# Substitutions in an antibody Fv against a Nitrospirales CBS domain protein

The target is a CBS domain-containing protein from Nitrospirales, and the sequence used may be just one domain of it. The site spans strands, loops and a helix, mixing charged side chains with small hydrophobic patches.

Target sequence: MATRVVTIEMDDSLEVVRDIFKKVRFHHLLVVDNQKLVGIISDRDMLKAVSTFVGTMSETTRDRATLNKRAHQIMSHHPVTVCSSCSLQEAAQLMLARGVSCLPVTTKNGEVLGIVTWKDVLRAVLDFDGFTDVS

Starting Fv: VH: DVQLQESGPGLVKPSQSLSLTCSVTGYSITGDAYWSWIRQFPGNKLEWMGYISSSGSTNFNPSLKSRFSITRDTSKNQFFLKLNSVTTEDTATYYCTRVNRGILAMDFWGQGTSVTVSS VL: DIQLTQTTSSLSASLGDRVTISCRASQDVGILLNWYQQKPDGTVKLLIYYASLLQSGVPSRFTASGSGRDYSLAISNLEQEDIATYFCQQFDGFLDTFGGGTKLEIK

A model of the two together, with the target as the first chain:
């Protein structure tokens, strides 16, 4: 059930983060250190950290400098995770209980295997009980 | 302009170590990029060997086991491959590459250097 | 381990033709699939990243599409300079793999 995920390192700049989010429809990036999960960044986290004037005619040097922040400076530390044997129902319940929109999937040693998102949950629900038949 | 250039011996004897240098100009190897080694065997198959990140963390293809390492010299803007205990199966053209972190692709490649392992 | 299969190892076409090169992944790689061109002299350049986005400096006659497991690279209005071998590549941050390549020749 886990989808493929993009990982970044703690010292990757917000310019890298923004460029990835700008080009893909991912809402989350996993931050790793030596392949072990250390954090998570949402597109909303990135938007809060980067000046709204970057890339506009009103951009100043200070606005552009917000792109020099590092992933570890804006990431959520110690994200809630699941193992690969976790069912989609268990993952959905954990998302609701912890108020998170995605769960990294890791090994017992903290190595990243993938991610489960609300989109994965919605897809499974639509495949299972025919939500598409509701008129 | 970002440029990468491989250098090193073209011939190595079996059981010895292969060492190659990638010299980078136009970009700092401590910038927002990873630096990788790719090899191409006779018959055109490409194999990813591994990378070294901007912070110096490494990740290697498990198929190379403990024979392979990547190191760097940030003052010379170079990174290095070392492959121990080579056999004739390590005969290949070796490329160094920059992995652009914003697009998750190898956007610059060296010209490649041919390495033959034979007695 | 993700395997990429380019079932066509060699392709022959005429100048001005349109050709399509296929790549099939052993599992869903989403948009994390790239295309590279290797010229006969061994030089390699990036053509396509994120499955469909054109790298700067690459002619617009190169296009790509795909998702899930099935991906393709199309070349319109073939030119002599398009003689090359084309490789797909998936990037997962842990173990990159390449397709076997498709050699394009102009007859």
């Amino acid at each position: 059930m886990a989808t493929r995920v993009v990982t970044i390192e703690m010292d990757d700049s917000l310019e890298v983060v923004r460029d990835i989010f700008k080009k893909v429809r991912f809402h989350h990036l996993l931050v790793v250190d030596n392949q072990k999960l250390v954090g998570i960044i949402s597109d909303r986290d990135m938007l809060k950290a980067v000046s709204t004037f970057v890339g506009t005619m009103s951009e100043t040097t200070r606005d552009r400098a917000t792109l020099n922040k590092r992933a570890h400076q804006i990431m959520s530390h110690h994200p809630v995770t699941v193992c690969s044997s976790c069912s989609l129902q268990e993952a959905a319940q954990l998302m609701l209980a912890r108020g998170v929109s995605c769960l990294p999937v890791t090994t017992k040693n903290g190595e990243v295997l993938g991610i489960v998102t609300w989109k994965d949950v919605l897809r499974a629900v639509l495949d299972f009980d025919g939500f598409t038949d509701v008129s | 302009d970002v440029q990468l250039q491989e250098s090193g011996p073209g011939l190595v004897k079996p059981s010895q170590s292969l060492s190659l240098t990638c010299s980078v100009t136009g970009y700092s190897i401590t910038g927002d990029a990873y630096w990788s080694w790719i090899r191409q065997f006779p018959g055109n198959k490409l194999e990813w060997m591994g990378y070294i990140s901007s912070s110096g963390s490494t990740n290697f293809n498990p198929s190379l086991k403990s024979r392979f390492s990547i190191t760097r010299d940030t003052s010379k803007n170079q990174f290095f491959l070392k492959l121990n205990s080579v056999t004739t199966e390590d005969t290949a053209t070796y490329y160094c590459t920059r992995v652009n972190r914003g697009i998750l692709a190898m956007d610059f490649w060296g010209q490649g250097t041919s390495v033959t392992v034979s007695s | 381990d993700i395997q990429l299969t380019q079932t066509t190892s060699s392709l022959s076409a005429s100048l001005g033709d349109r050709v399509t090169i296929s790549c099939r992944a052993s599992q869903d790689v989403g948009i994390l699939l790239n295309w590279y061109q290797q010229k006969p002299d061994g030089t390699v350049k990036l053509l396509i990243y994120y499955a469909s986005l054109l790298q700067s400096g690459v002619p617009s006659r190169f296009t790509a599409s795909g998702s899930g497991r099935d991906y393709s690279l199309a070349i319109s209005n073939l030119e002599q300079e398009d003689i090359a071998t084309y490789f797909c590549q998936q990037f997962d941050g842990f173990l990159d793999t390449f397709g076997g390549g498709t050699k394009l020749e102009i007859k």

All structures and outcomes here were computed, so they are plausible predictions that no measurement has confirmed. Antibody residues carry HC (heavy chain) or LC (light chain), and unprefixed residues belong to the target. Numbering is sequential along each chain.

In the starting model, the heavy chain faced target Glu9, Asp12, Val16 and Arg70, while the light chain covered Arg4, Val6, Lys23 and Val24. Both reached Gln35. Each design was built from and compared with the best one so far, called the reference.

## 1. HC R101I and LC L32F

The thing to know about HC R101I with LC L32F is that the pair weakened the predicted interaction. HC Arg101, in CDR-H3, had formed a salt bridge with target Asp12, hydrogen-bonded to the Thr7 backbone and rested against Val16. LC Leu32, in CDR-L1, had lain against Arg4 and Val6.

The variant could not be placed reliably. Lost charge pairing or crowding by the new ring could have been responsible, and neither substitution was kept.

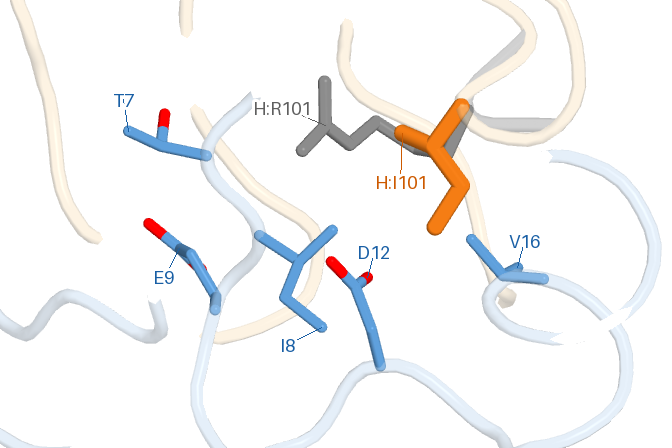
HC R101I overlaid on the reference pose near target Thr7, Asp12 and Val16, with the old side chain gray, the new one orange and target residues blue. These views use one predicted model apiece and draw its polar contacts as dashes; some don't hold up in repeat predictions, and the text doesn't count them.

## 2. LC L53F

The LC L53F variant's predicted affinity rose above the reference. Both leucine and phenylalanine at this CDR-L2 position lay against target Lys23, but the ring may have offered a broader surface for the lysine's hydrocarbon stem.

The heavy chain's hydrogen bonds shifted too. HC Tyr34 gained one to Asp12 and HC Tyr51 one to Glu9, while those from HC Ser55 to Glu9 and HC Arg101 to Thr7 disappeared. The benefit therefore need not have been local. This design became the reference.

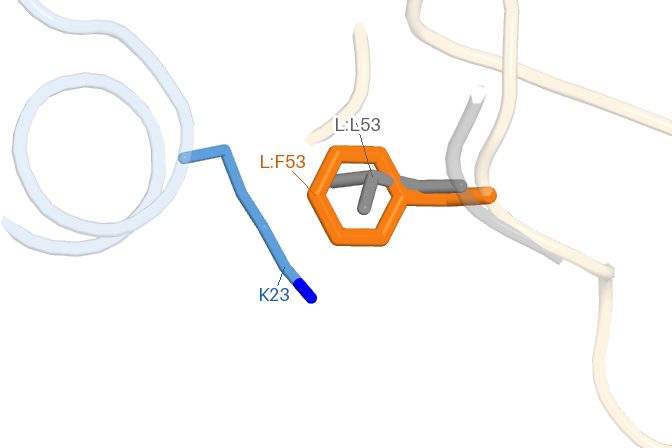
LC L53F beside target Lys23.

## 3. HC R101D and LC D28Y

HC R101D with LC D28Y was strongly unfavorable for modelled binding and gave no dependable pose. LC Asp28 had only grazed target Arg4, whereas HC Arg101 had paired with Asp12. Turning that attraction into repulsion was a plausible cause, although the two substitutions were not separated.

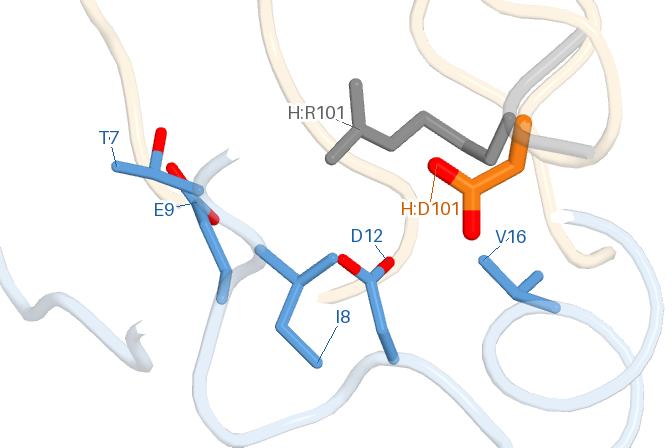
HC R101D overlaid on the reference pose near target Glu9, Asp12 and Val16.

## 4. HC S53N

Checked in silico, HC S53N looked like a wash. The CDR-H2 serine had hardly reached target Glu9, and the longer asparagine hydrogen-bonded to it. LC Asp92 also gained a salt bridge with Arg4. These polar contacts may only have repaid the cost of displacing water, and the serine stayed.

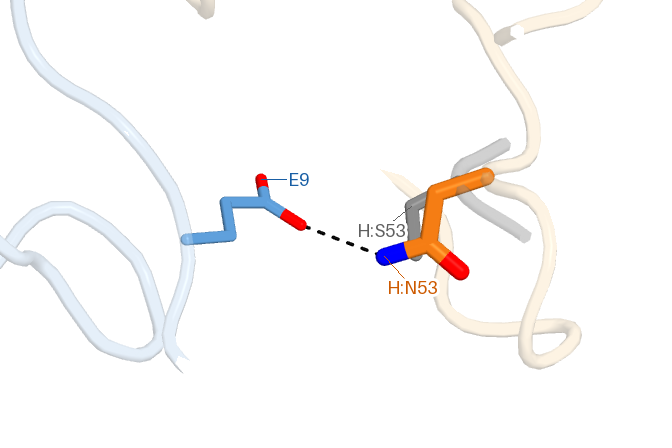
HC S53N beside target Glu9.

## 5. HC G102R and LC F91D

Combining HC G102R with LC F91D greatly weakened the predicted interaction. HC Gly102 had sat at the edge of target Val16, Asp19 and Ile20, and the backbone of LC Phe91 had hydrogen-bonded to Arg4.

Both new charges might seem to complement nearby target residues, yet no convincing complex emerged. Arginine may have lacked room beside the helix, or losing the aromatic ring may have unsettled CDR-L3.

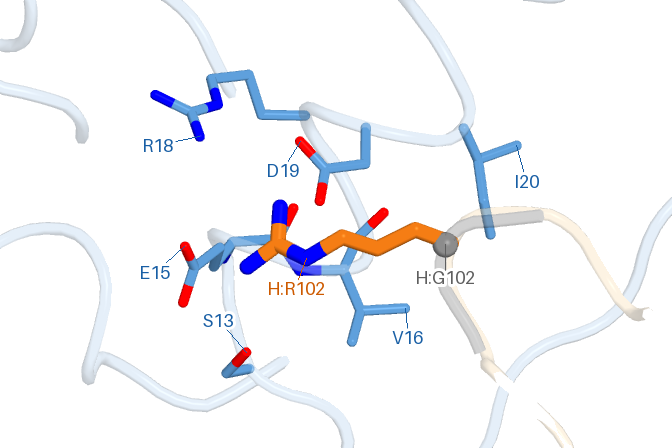
HC G102R overlaid on the reference pose near target Val16, Asp19 and Ile20.

## 6. HC D32S and LC F94W

With HC D32S and LC F94W, expected affinity sank far below the reference. HC Asp32, in CDR-H1, had made a salt bridge with target Arg70, a hydrogen bond to Ser13 and contact with Val16. LC Phe94, in CDR-L3, had leaned on Gln35 and Val112.

The new binding mode was uncertain. Serine could not supply the charge and tryptophan may have been too bulky, so either could have contributed.

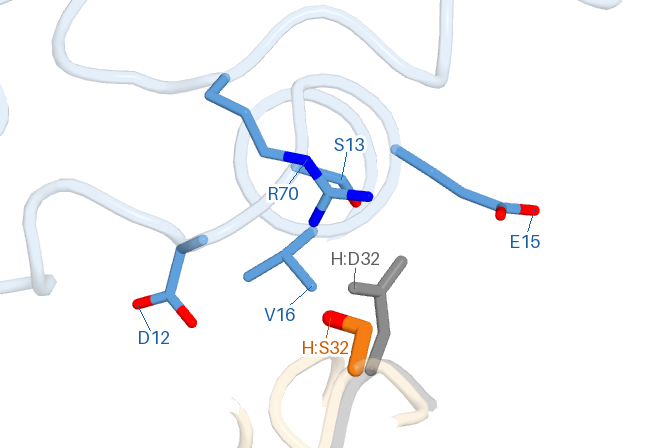
HC D32S overlaid on the reference pose near target Ser13, Glu15, Val16 and Arg70.

## 7. HC D32L

HC D32L alone was strongly unfavorable for predicted binding, again without a reliable pose. Leucine could in principle have suited target Val16 and relieved the repulsion from nearby Glu15. The result suggested that the aspartate's bonds to Arg70 and Ser13 were worth much more than either benefit.

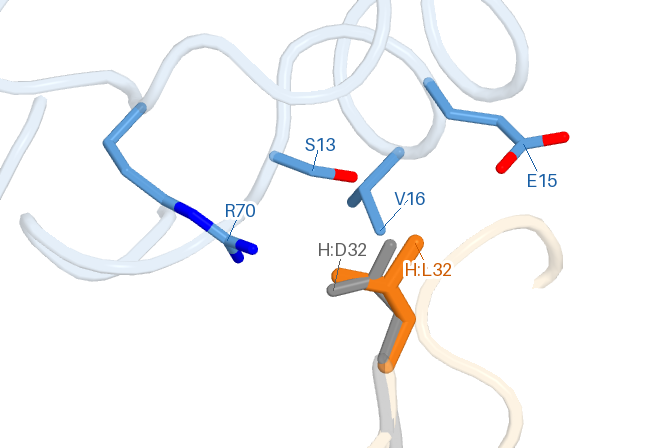
HC D32L overlaid on the reference pose near target Ser13, Glu15, Val16 and Arg70.

## 8. LC L32F and LC F94Y

In silico, LC L32F with LC F94Y looked like a major downgrade. The leucine had fitted against target Arg4 and Val6, and the phenylalanine against Gln35 and Val112. Both replacements added bulk, so crowding was possible, but the model gave no trustworthy arrangement in which to locate it.

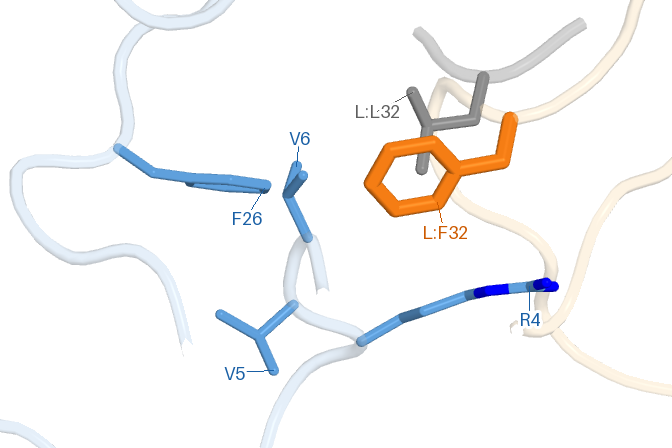
LC L32F near target Arg4, Val6 and Phe26.

## 9. LC V29A and LC F94Y

LC V29A with LC F94Y left the predicted interaction about where it was. Alanine brushed target Arg4 as valine had. The tyrosine kept the Gln35 contact but lost Val112, and the hydrogen bonds from HC Tyr34 to Asp12 and HC Tyr51 to Glu9 disappeared.

The reference was unchanged. Tolerance of tyrosine here cast suspicion on LC L32F in the previous design, without proving the case.

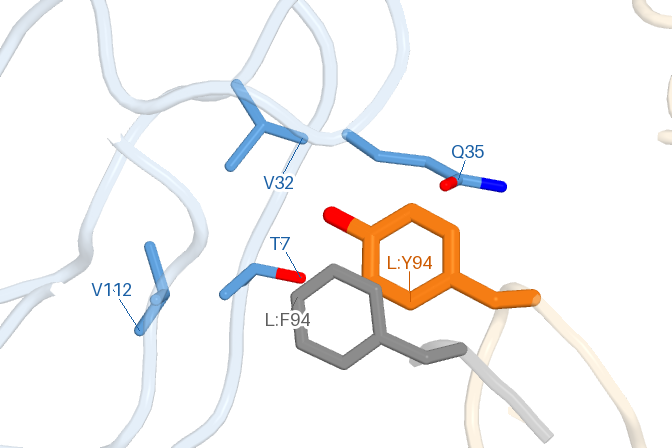
LC F94Y near target Val32, Gln35 and Val112.

## 10. LC G93E

The LC G93E variant's computed affinity fell far below the reference. This CDR-L3 glycine had just skimmed target Thr7, and with glutamate the Fv found no well-defined placement. A negative charge may have been unwelcome near the strand carrying Glu9.

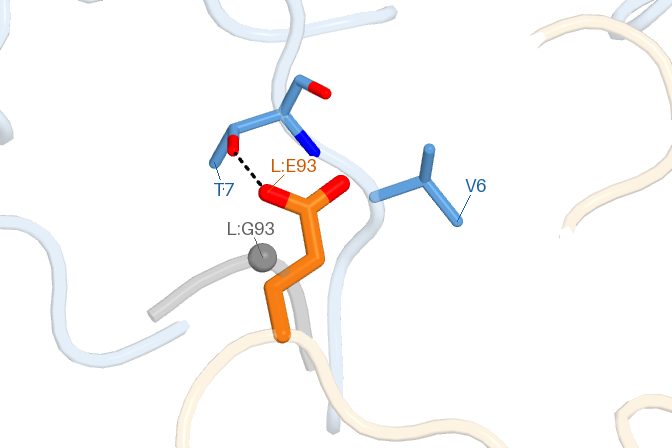
LC G93E near target Val6 and Thr7.

## 11. LC G93N and LC F94Y

LC G93N with LC F94Y was favorable for predicted binding. Asparagine turned the glancing contact with target Thr7 into a hydrogen bond. Tyrosine stayed against Gln35 and hydrogen-bonded to its backbone. Meanwhile, HC Tyr34 lost hydrogen bonds to Glu9 and Asp12, and HC Tyr51 lost its bond to Glu9.

LC position 93 could evidently hold a side chain, which suggested that glutamate's charge or length had been the trouble. The gain belonged to the pair, and both substitutions entered the reference.

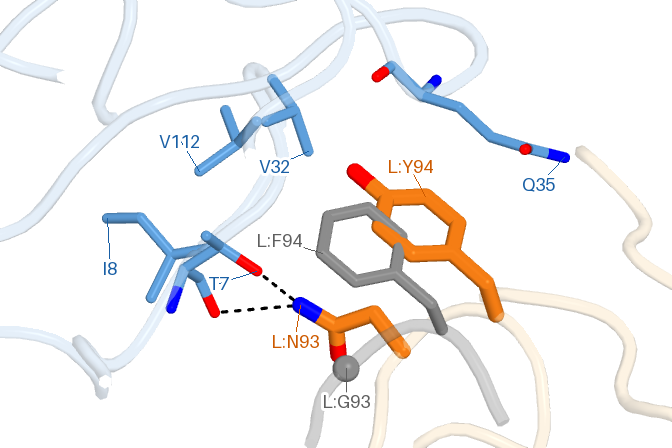
LC G93N and LC F94Y near target Thr7, Val32 and Gln35.

## 12. LC Y94E

Checked computationally, LC Y94E looked like a severe downgrade, and its pose was unresolved. The tyrosine had provided both packing and a hydrogen bond at target Gln35. Glutamate lacks the ring and the hydroxyl donor, and its charge probably suited this partly hydrophobic patch poorly.

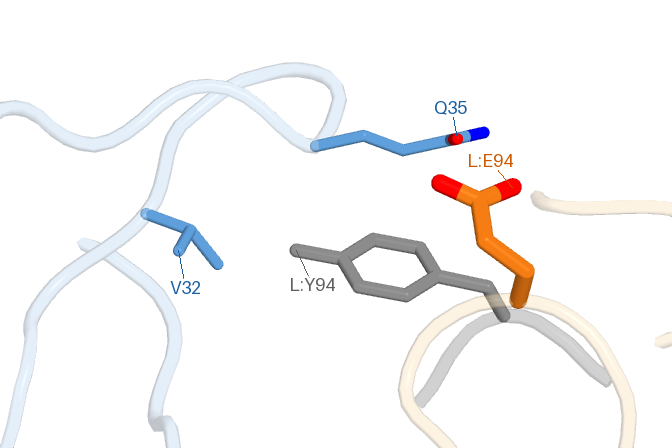
LC Y94E overlaid on the reference pose near target Val32 and Gln35.

## 13. HC Y34W

The thing to know about HC Y34W is that it strengthened the modelled interaction. Both rings at this CDR-H1 position rested on target Glu9. The new contacts appeared in the light chain, where LC Ile31 met Val6, LC Leu32 met Arg4 and LC Gln90 hydrogen-bonded to Arg4. The larger indole may have adjusted how the whole Fv sat. It was carried forward.

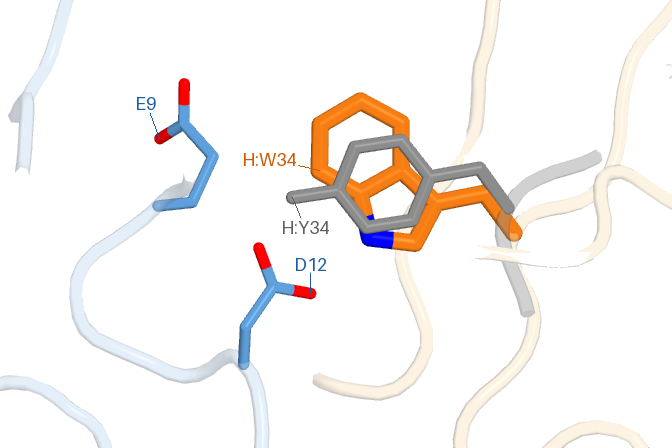
HC Y34W near target Glu9 and Asp12.

## 14. HC S53K

The HC S53K variant's predicted affinity stayed about level with the reference. The serine had no consistent target contact by this stage, while lysine formed a salt bridge with Glu9, and LC Ile31 picked up Phe26. As with asparagine, reaching Glu9 brought no clear gain, perhaps because desolvating and ordering the side chain offset it. Serine was retained.

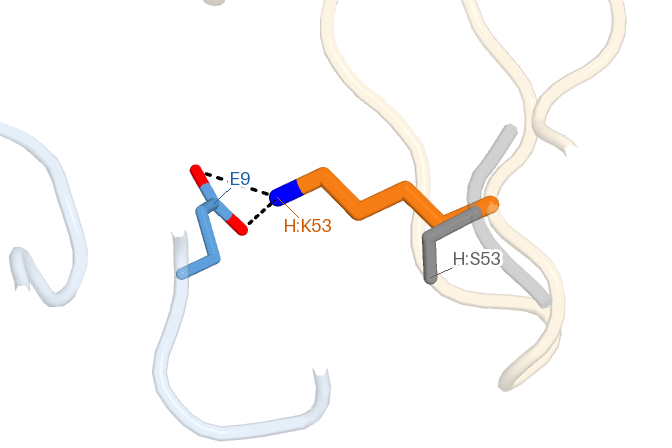
HC S53K beside target Glu9.

## 15. LC G30S

LC G30S was strongly unfavorable for computed binding. Serine made fuller contact with target Arg4 than glycine had, but other residues let go. LC Ile31 lost Val6, LC Leu32 lost Arg4, and LC Tyr49 lost a hydrogen bond to Lys23. Glycine may have permitted a CDR-L1 shape or a close approach that supported those contacts.

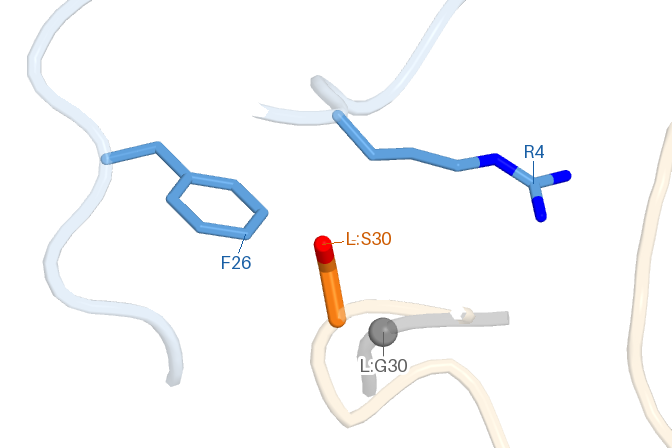
LC G30S near target Arg4 and Phe26.

## 16. HC R101H

In silico, HC R101H looked like another large downgrade, with no credible pose. Histidine is shorter than arginine and mostly neutral, so it probably could not maintain the salt bridge to target Asp12 while lying along Val16. This single substitution isolated the arginine's importance, which the earlier pairs had only suggested.

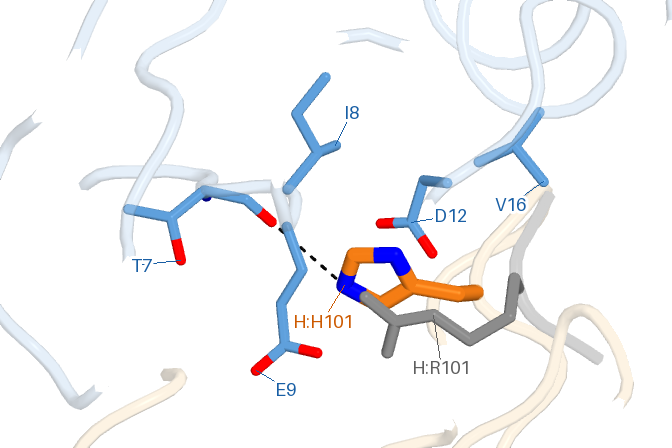
HC R101H overlaid on the reference pose near target Asp12 and Val16.

## 17. LC I31T

LC I31T weakened the predicted interaction. The CDR-L1 isoleucine had spanned target Val6 and Val24, whereas threonine only grazed Val24, and neighboring LC Leu32 lost Arg4. The smaller, more polar side chain apparently covered this hydrophobic patch less well, so isoleucine stayed.

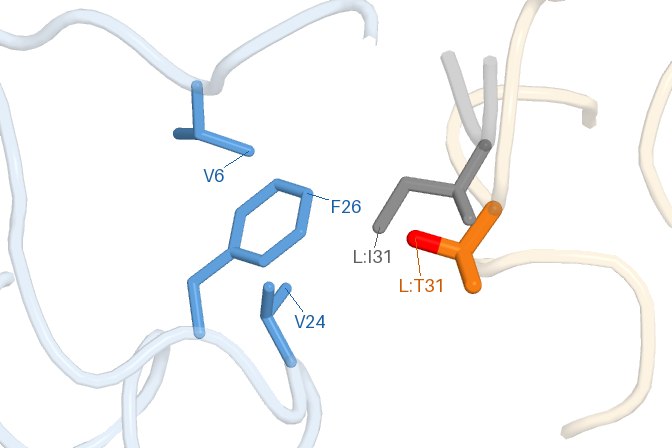
LC I31T near target Val6, Val24 and Phe26.

## The resulting design and what the predictions favor

The best design overall was design 13, carrying HC Y34W with LC L53F, G93N and F94Y. Its predicted binding was far better than that of the starting Fv, although confidence in the modelled interface was only moderate.

Final Fv: VH: DVQLQESGPGLVKPSQSLSLTCSVTGYSITGDAWWSWIRQFPGNKLEWMGYISSSGSTNFNPSLKSRFSITRDTSKNQFFLKLNSVTTEDTATYYCTRVNRGILAMDFWGQGTSVTVSS VL: DIQLTQTTSSLSASLGDRVTISCRASQDVGILLNWYQQKPDGTVKLLIYYASFLQSGVPSRFTASGSGRDYSLAISNLEQEDIATYFCQQFDNYLDTFGGGTKLEIK

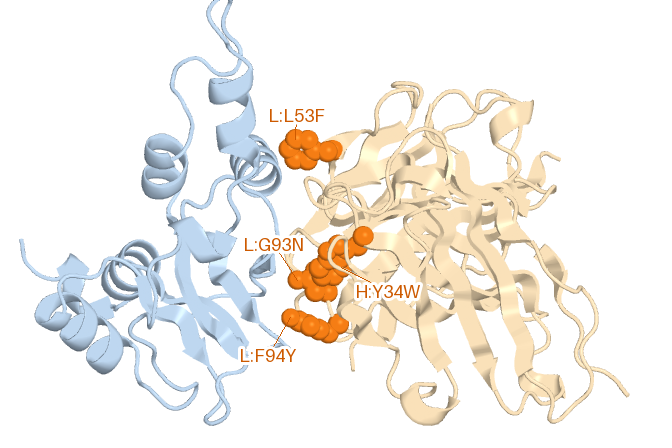
The whole final complex, with the target pale blue, the Fv pale orange and side chains that differ from the start as orange spheres.

On the heavy chain, the predictions favored two charged anchors: HC Asp32 for target Arg70 and Ser13, and HC Arg101 for Asp12. Both also touched Val16. A large aromatic, HC Trp34, was preferred against Glu9, while extra polar bonds to Glu9 from HC position 53 made little difference.

On the light chain, they favored aliphatic LC Ile31 and LC Leu32 over Val6, with LC Gly30 preserved beside them, and aromatic LC Phe53 joining LC Tyr49 and LC Tyr50 around Lys23. In CDR-L3, LC Gln90, the LC Phe91 backbone and LC Asp92 held Arg4. The neutral pair LC Asn93 and LC Tyr94 hydrogen-bonded to Thr7 and Gln35, with the tyrosine also reaching Glu9, Val32 and Asn34 in the final model.

The predictions argued against replacing either charged anchor, putting glutamate at LC position 93 or 94, adding even a serine at LC position 30, or making LC position 31 smaller and polar. LC L32F, LC F94W, LC F91D, LC D28Y and HC G102R appeared only in unfavorable pairs, so their individual effects remained unknown.